# A nanobody against the helices and strand edge of TolA

The starting design is a nanobody that lays its CDR3 loop between a helix and a strand of TolA, a cell envelope integrity protein of Enterobacterales. All structures and effects on binding described here come from computation, not experiment.

The target, possibly a single domain of TolA: MRILIFVVLLLSGCAAPKHPRNHVNVPPPPVVTDLHSYIVGINYAITTQLFDADTYAGKTCDVRLDLDEKGQLTGLHVLTGDPSLCTAASDAVRNAKLPAPPSQEINKMLMHPVLHFAPEK

The starting nanobody: QLQLVETGGGLVKPGGSLRLSCVVSGFTFDDYIDAWVRQAPGKELEWVSSIDSSDGKTYYEDSVKGRFTISTDNAKNTLYLQMSSLKPEDTAVYYCARIEILVGRPPNGNLHWGQGTQVTVSS

Folding the sequences together gives this model.
């Protein structure tokens, strides 16, 4: 039984052991202190909620978010992309714990960020 | 790499007008936010205006609404800020920025700045 499960996982071509659909264990993002680290923090929060991302390799989805003054999600708009990836991307955004903006000025710059989802193998 | 170059700054009297330009060159993704940001002497960066590449939706800081207009000319890869009814408080270095967020890969963020152009509003 264990040997067959291990062989099946290897034969399926999975890049990492993502079953049974557990969260990827990644290092925490940098401390958010400026615009760049805020952008990376948003990306980290969403990417860690995009399960089995490598199964979407070669597909894209573009999504616009509306964020409030605390950086919390208030709207989500799928612009274009692959239907299956866009569903997964929307779910990842809704489940993400988005970082607080490090200042009011940075919040204002990114109240309506456009996200380009393009996962790789 | 992506480069942004601002032009059009200068000295102008209160009530005057200027148009800033930001020429963008290099490769970019289709979806991004372009922004104008300014920094007065001894002050922090202040967001001025943004435009969404996907639908052309524009956003303005309250103190510039009705006086400033952000726009683009995609054929020329150029971002504009038309400034009118200028006040001494608008004196600053103005920067353009492009923000691209690529998700579903190792976390990163693409942020590109120009070198800035000086706007001075003085009698």
């Amino acid at each position: 039984m264990r040997i067959l499960i291990f062989v099946v996982l290897l034969l399926s071509g999975c890049a990492a052991p993502k079953h049974p659909r557990n969260h990827v264990n990644v290092p925490p993002p940098p401390v958010v202190t400026d615009l760049h680290s805020y952008i990376v923090g948003i990306n980290y929060a969403i990417t860690t909620q995009l399960f089995d991302a490598d199964t979407y390799a070669g597909k894209t989805c573009d999504v616009r978010l509306d964020l409030d003054e605390k950086g919390q999600l208030t709207g989500l708009h799928v612009l274009t992309g692959d239907p299956s990836l866009c569903t997964a991307a929307s779910d990842a955004v809704r489940n993400a714990k988005l970082p607080a903006p490090p200042s009011q000025e940075i919040n204002k710059m990114l109240m309506h960020p456009v996200l380009h989802f393009a996962p790789e193998k | 790499q992506l480069q942004l170059v601002e032009t059009g700054g200068g000295l102008v009297k209160p009530g005057g007008s200027l148009r800033l330009s930001c020429v963008v060159s290099g490769f970019t993704f289709d979806d991004y936010i372009d922004a104008w940001v300014r920094q007065a002497p001894g002050k922090e960066l202040e967001w001025v205006s943004s435009i969404d590449s996907s639908d052309g939706k524009t956003y303005y800081e309250d103190s510039v609404k009705g006086r400033f207009t952000i726009s683009t000319d995609n054929a020329k890869n150029t971002l504009y800020l038309q400034m009118s009814s200028l006040k001494p408080e608008d004196t600053a270095v103005y920067y353009c920025a492009r923000i691209e967020i690529l998700v579903g890969r190792p976390p990163n963020g693409n942020l590109h700045w120009g070198q800035g152009t000086q706007v001075t509003v003085s009698s």

Residues are numbered sequentially along each chain, not by an antibody scheme. In CDR3, I101 and V103 pair their backbones with the target strand around H116, while their side chains lie against target I39, I46, L115 and F117. CDR1 and CDR2 face target D62 and R64, and the nanobody framework rests on target L35, E105, K108 and M109. Each variant is made from the best design so far, the incumbent, and compared with it. Swaps always refer to the nanobody.

## CDR3 along the strand edge

The first variant combines L102H and V103N. L102 touches target H116 and hydrogen-bonds through its backbone to N43, while V103 sits among target I46, T47, L115 and F117. Predicted binding is far weaker, and both swaps are dropped. The model cannot place this variant reliably. A polar asparagine would plausibly suit the largely hydrophobic pocket poorly, but the histidine may share the blame.

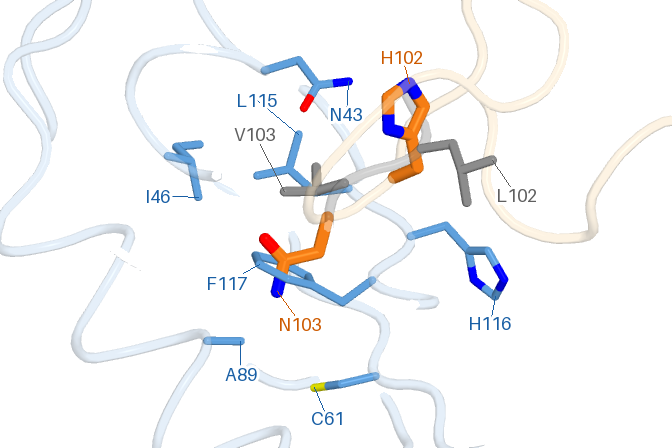
V103N and L102H are laid onto the earlier pose near target N43, I46, L115, H116 and F117, with old side chains gray, new ones orange and target residues blue. Each close-up shows one of several predicted models, with close polar atoms joined by dashes; the text goes by what most predictions agree on, which may be fewer bonds.

L102G, on its own, removes the side chain that leans on target H116. By the model, this variant is much less likely to bind, so leucine stays. Glycine keeps the backbone bond to target N43, but nanobody R105 loses its bond to the backbone of target A118. Added flexibility may make the loop harder to hold in its binding shape.

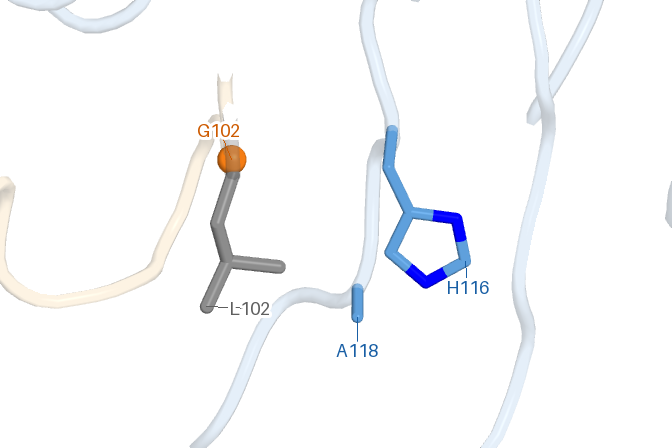
L102G is shown beside target H116 and A118.

The next variant pairs L102G with I101M, replacing an isoleucine that contacts target I39 and L115. It is a far poorer predicted binder than the incumbent and is set aside. No dependable pose emerges. Since the glycine is already costly alone, this says little about methionine.

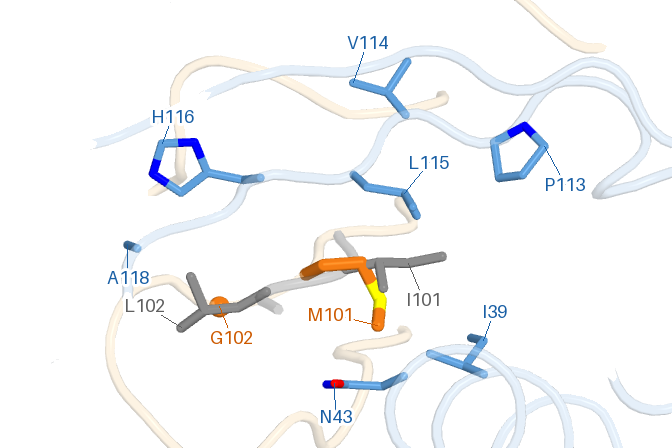
I101M and L102G are laid onto the earlier pose near target I39, N43, L115 and H116.

## The flanks of the paired strand

D52S and R105P replace two charged residues. D52 forms a salt bridge with target R64, while R105 forms one with target E120 and bonds to the A118 backbone. The pair is predicted to destabilize the complex and is not kept. Serine only grazes target V114, and proline meets target V24. Nanobody G104 gains a bond to target N43, but V103 loses its backbone pairing with target A118. Giving up both salt bridges is a plausible cost.

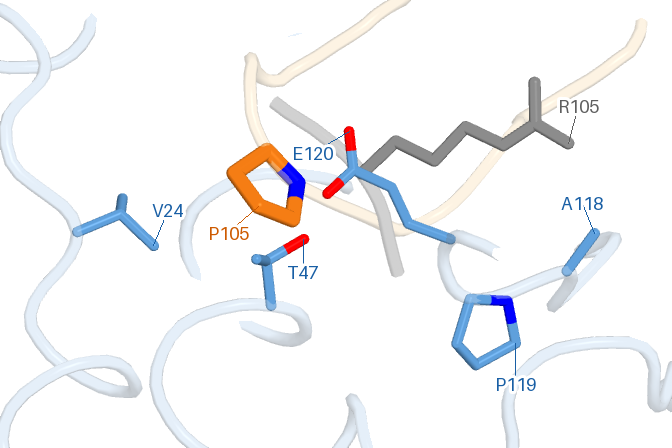
R105P is shown with target V24, A118 and E120.

D31G removes an acid lying close to target D62, and its companion I99L reshapes a side chain touching target L110. Predicted binding is weaker, and the starting design stands. Leucine reaches target I39 as well as L110, but glycine hardly meets D62, and nanobody R105 and P107 lose contacts with target A118 and N43, respectively. Lost packing may outweigh any relief of charge repulsion.

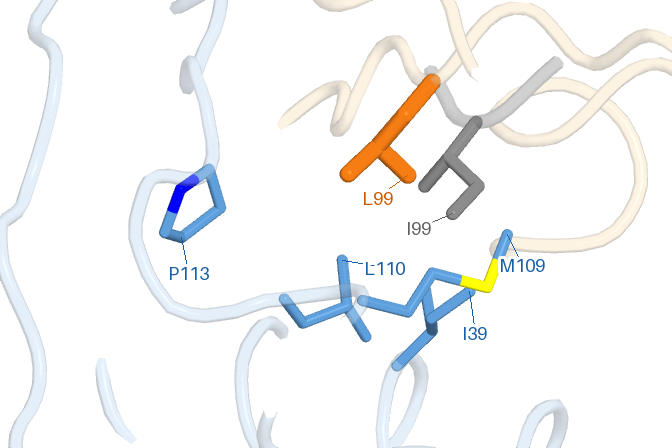
I99L is shown among target I39, M109 and L110.

## The shape of CDR3

G104L adds a side chain where the nanobody backbone hydrogen-bonds to target T47. The model finds binding much less likely, so glycine remains. The variant has no trustworthy pose. This turn probably needs either the small size of glycine or the backbone angles it allows.

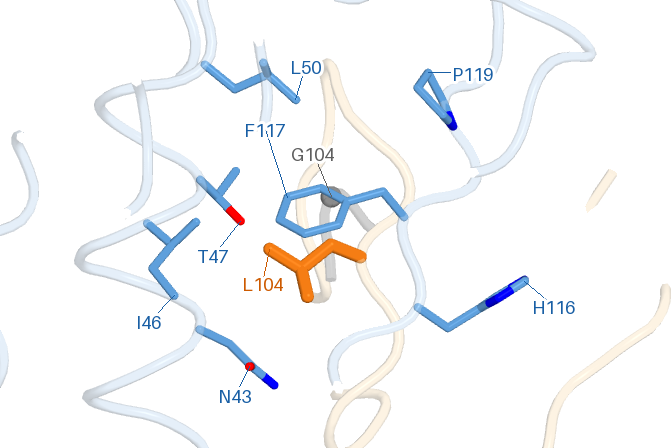
G104L is shown near target N43, I46, T47 and F117.

L102I exchanges the leucine resting on target H116 for its isomer. Predicted binding is stronger, and this variant becomes the incumbent. The backbone bond to target N43 persists while the H116 contact fades, so contacts do not explain the gain. Isoleucine branches next to the backbone and favors extended conformations, which may steady a strand that glycine loosens.

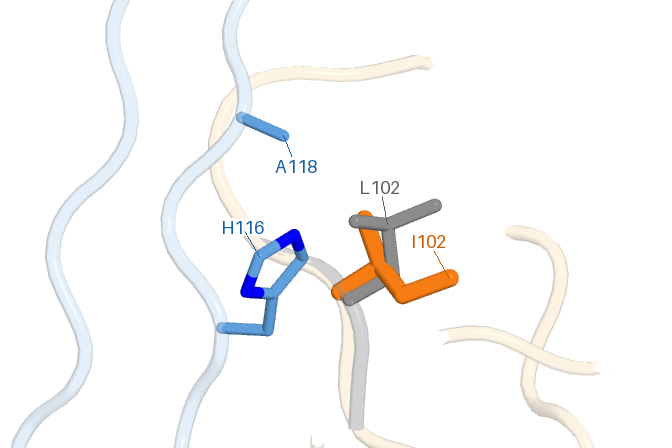
L102I is shown beside target H116 and A118.

E100T and G109P alter two lightly engaged positions: E100 just brushes target I39, and G109 has no consistent partner. Together they are predicted to stabilize the complex, and both carry forward. Threonine now contacts target H116, and proline target H36. CDR1 and CDR2 gain contacts with target L79, although others lapse, including the bond from nanobody I102 to target N43. Either swap could help through its new packing or by stiffening the loop.

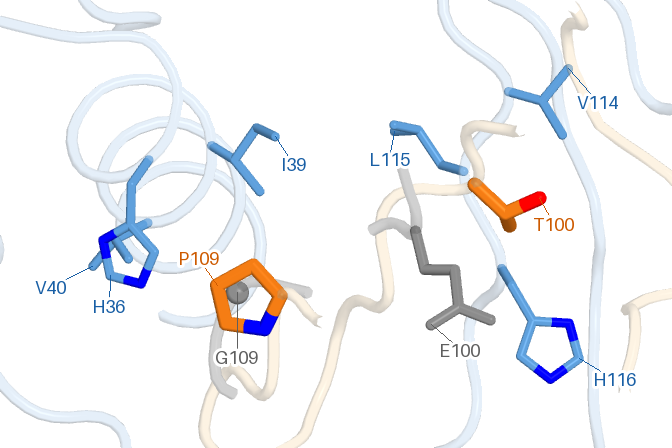
E100T and G109P are shown with target H36, I39 and H116.

## The patch around target D62 and R64

D31N neutralizes the aspartate next to target D62 and L79, while S54D puts an acid in place of a serine that also touches L79. The result is a better predicted binder and the new incumbent. N31 hydrogen-bonds to target D62, and D54 keeps the L79 contact. Trading repulsion for a hydrogen bond is an appealing explanation, but this variant cannot separate the two swaps.

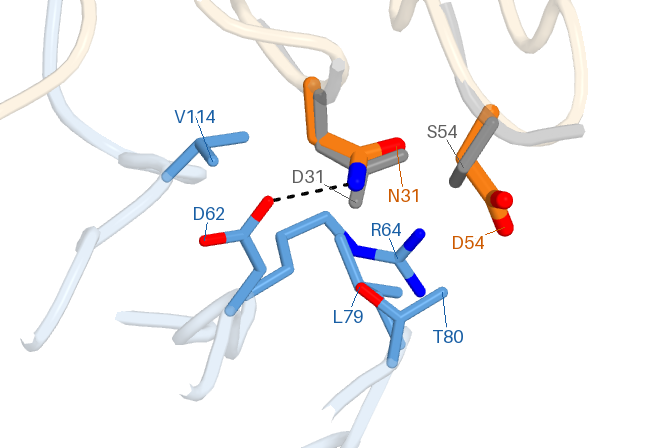
D31N and S54D are shown near target D62, R64 and L79.

N31Y and D54V bring more hydrophobic side chains to the same positions, which both touch target L79, with N31 also bonded to D62. Predicted binding is much weaker, and neither is retained. Valine still meets L79, but tyrosine leaves D62 for target H116, which loses its contacts with nanobody F29 and T100. The large ring may displace these neighbors, a cost that renewed CDR3 bonds to target A118 apparently cannot repay.

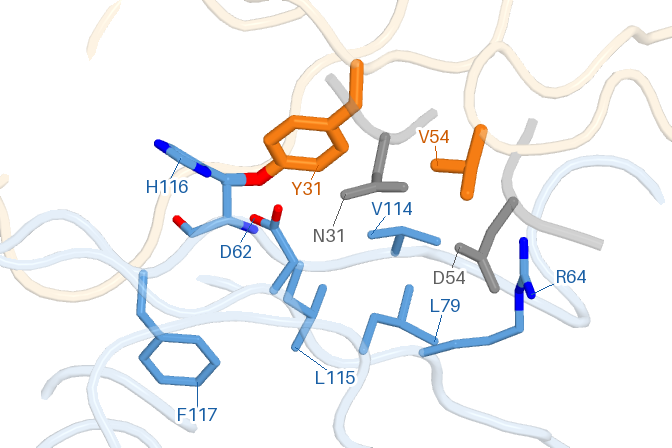
N31Y and D54V are shown with target D62, R64, L79 and H116.

N31Q lengthens the amide bonded to target D62, and I102F enlarges a residue that now only skims target N43 and H116. The combination is predicted to destabilize the complex greatly, leaving the incumbent in place. Glutamine touches D62 without the hydrogen bond. Phenylalanine lies against target H116 and A118 and bonds through its backbone to N43, while nanobody T100 again loses H116. Crowding there, or the loss of a strand-favoring residue, may contribute.

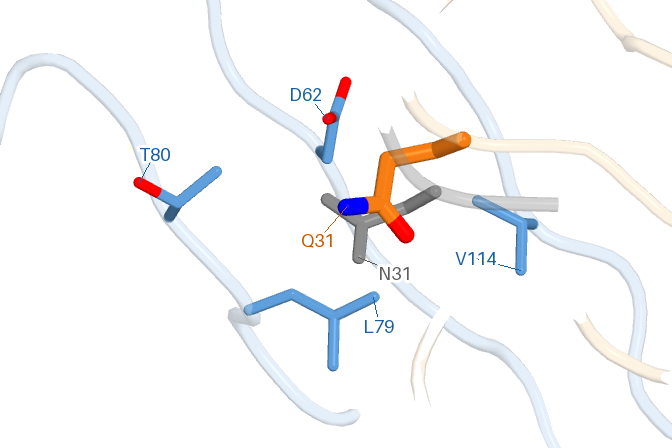
N31Q is shown beside target D62, L79 and T80.

I33L changes a residue contacting target H112 and V114, and D52S removes a salt bridge to target R64. By the model, this variant is more likely to bind, and both swaps are adopted. The new side chains make only glancing contacts, but nanobody D54 now forms a salt bridge with R64. That substitute was unavailable when D52S accompanied R105P, which may help explain the different outcome, though the partner swap differs too.

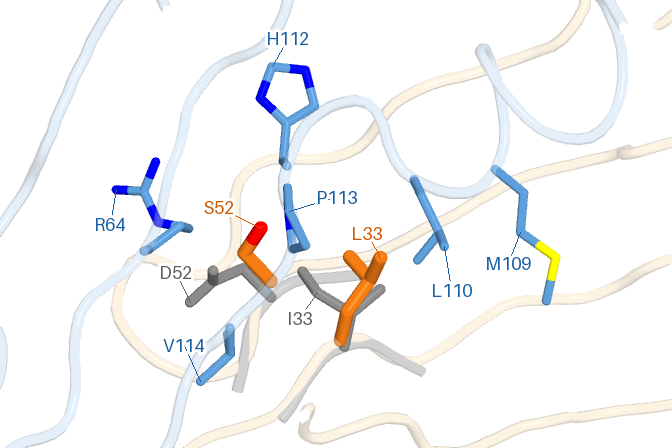
I33L and D52S are shown near target R64, H112 and V114.

## The rim and the central pocket

F29L trims a residue touching target H116, and R105M removes the salt bridge to target E120. Predicted binding is about the same, so the incumbent holds. Leucine keeps the H116 contact, methionine finds target T47, and CDR3 adds contacts with target I42 and V114. The salt bridge appears replaceable, at least in this combination.

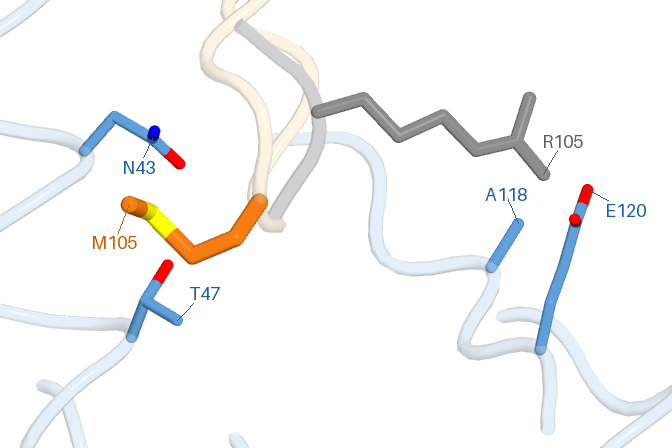
R105M is shown with target T47, A118 and E120.

N31D restores the acid where asparagine bonds to target D62 and touches L79. The model rates binding about equally likely, and N31 stays. Aspartate again sits near the like charge of D62, but gains a hydrogen bond to target T80 that may compensate. This cautions against crediting the earlier gain to D31N alone.

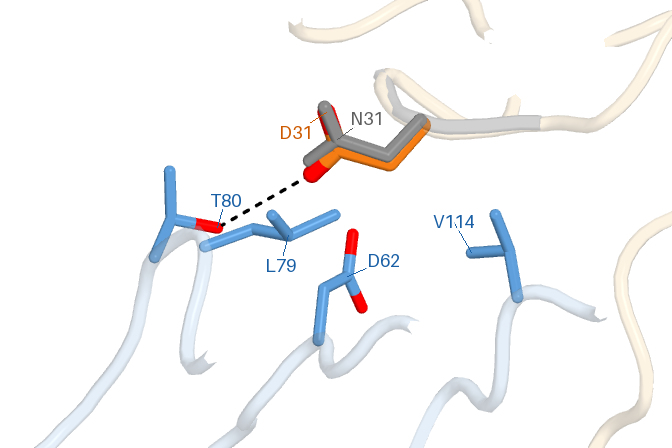
N31D is shown beside target D62, L79 and T80.

I102L and V103I are conservative swaps in the paired strand, where the I102 backbone bonds to target N43 and V103 nestles against target I46, L115 and F117. The variant is a comparable predicted binder and is not adopted. Leucine regains target H116 but lacks the N43 bond, while I103 keeps the pocket contacts and also touches N43. Because isoleucine was earlier preferred at 102, the two effects may offset each other.

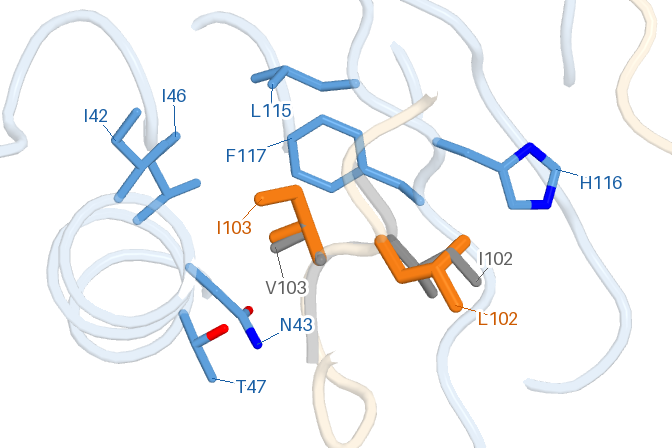
V103I and I102L are shown among target N43, I46, L115, H116 and F117.

## What TolA wants from a binder

The best design carries D31N, I33L, D52S, S54D, E100T, L102I and G109P. Its predicted binding is far stronger than that of the start, and its interface is modelled with confidence.

Its sequence: QLQLVETGGGLVKPGGSLRLSCVVSGFTFDNYLDAWVRQAPGKELEWVSSISSDDGKTYYEDSVKGRFTISTDNAKNTLYLQMSSLKPEDTAVYYCARITIIVGRPPNPNLHWGQGTQVTVSS

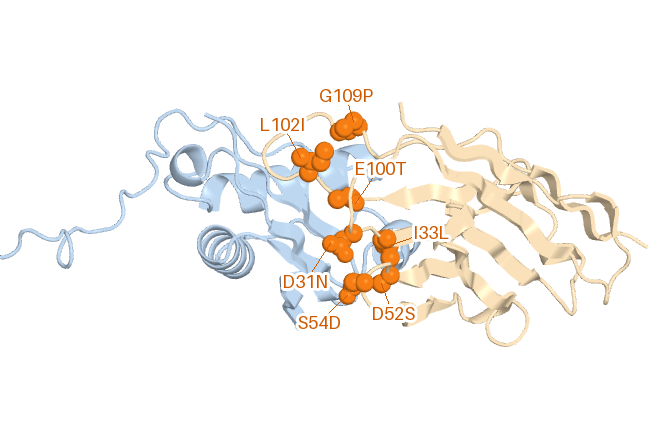
The whole final complex shows the target in pale blue, the nanobody in pale orange and the side chains that differ from the start as orange spheres.

The predictions favor a CDR3 that pairs its backbone with target V114 and H116, with aliphatic side chains at nanobody positions 101 and 103 reaching target I39, I46, L115 and F117. They prefer isoleucine at 102, glycine at 104, and T100 together with P109. In the framework, V37, W47 and W113 cover the target's hydrophobic L35 and M109, though no swap tests them.

At the polar patch, the model favors a short asparagine or aspartate at nanobody position 31, facing target D62, and acids at 54 and 55 for target R64. Nanobody positions 29 and 105 appear more tolerant. The clearest things to avoid are glycine at 102 and bulk at 104. Paired swaps also warn, less directly, against a polar residue at 103, an aromatic one at 102, and longer side chains at 31.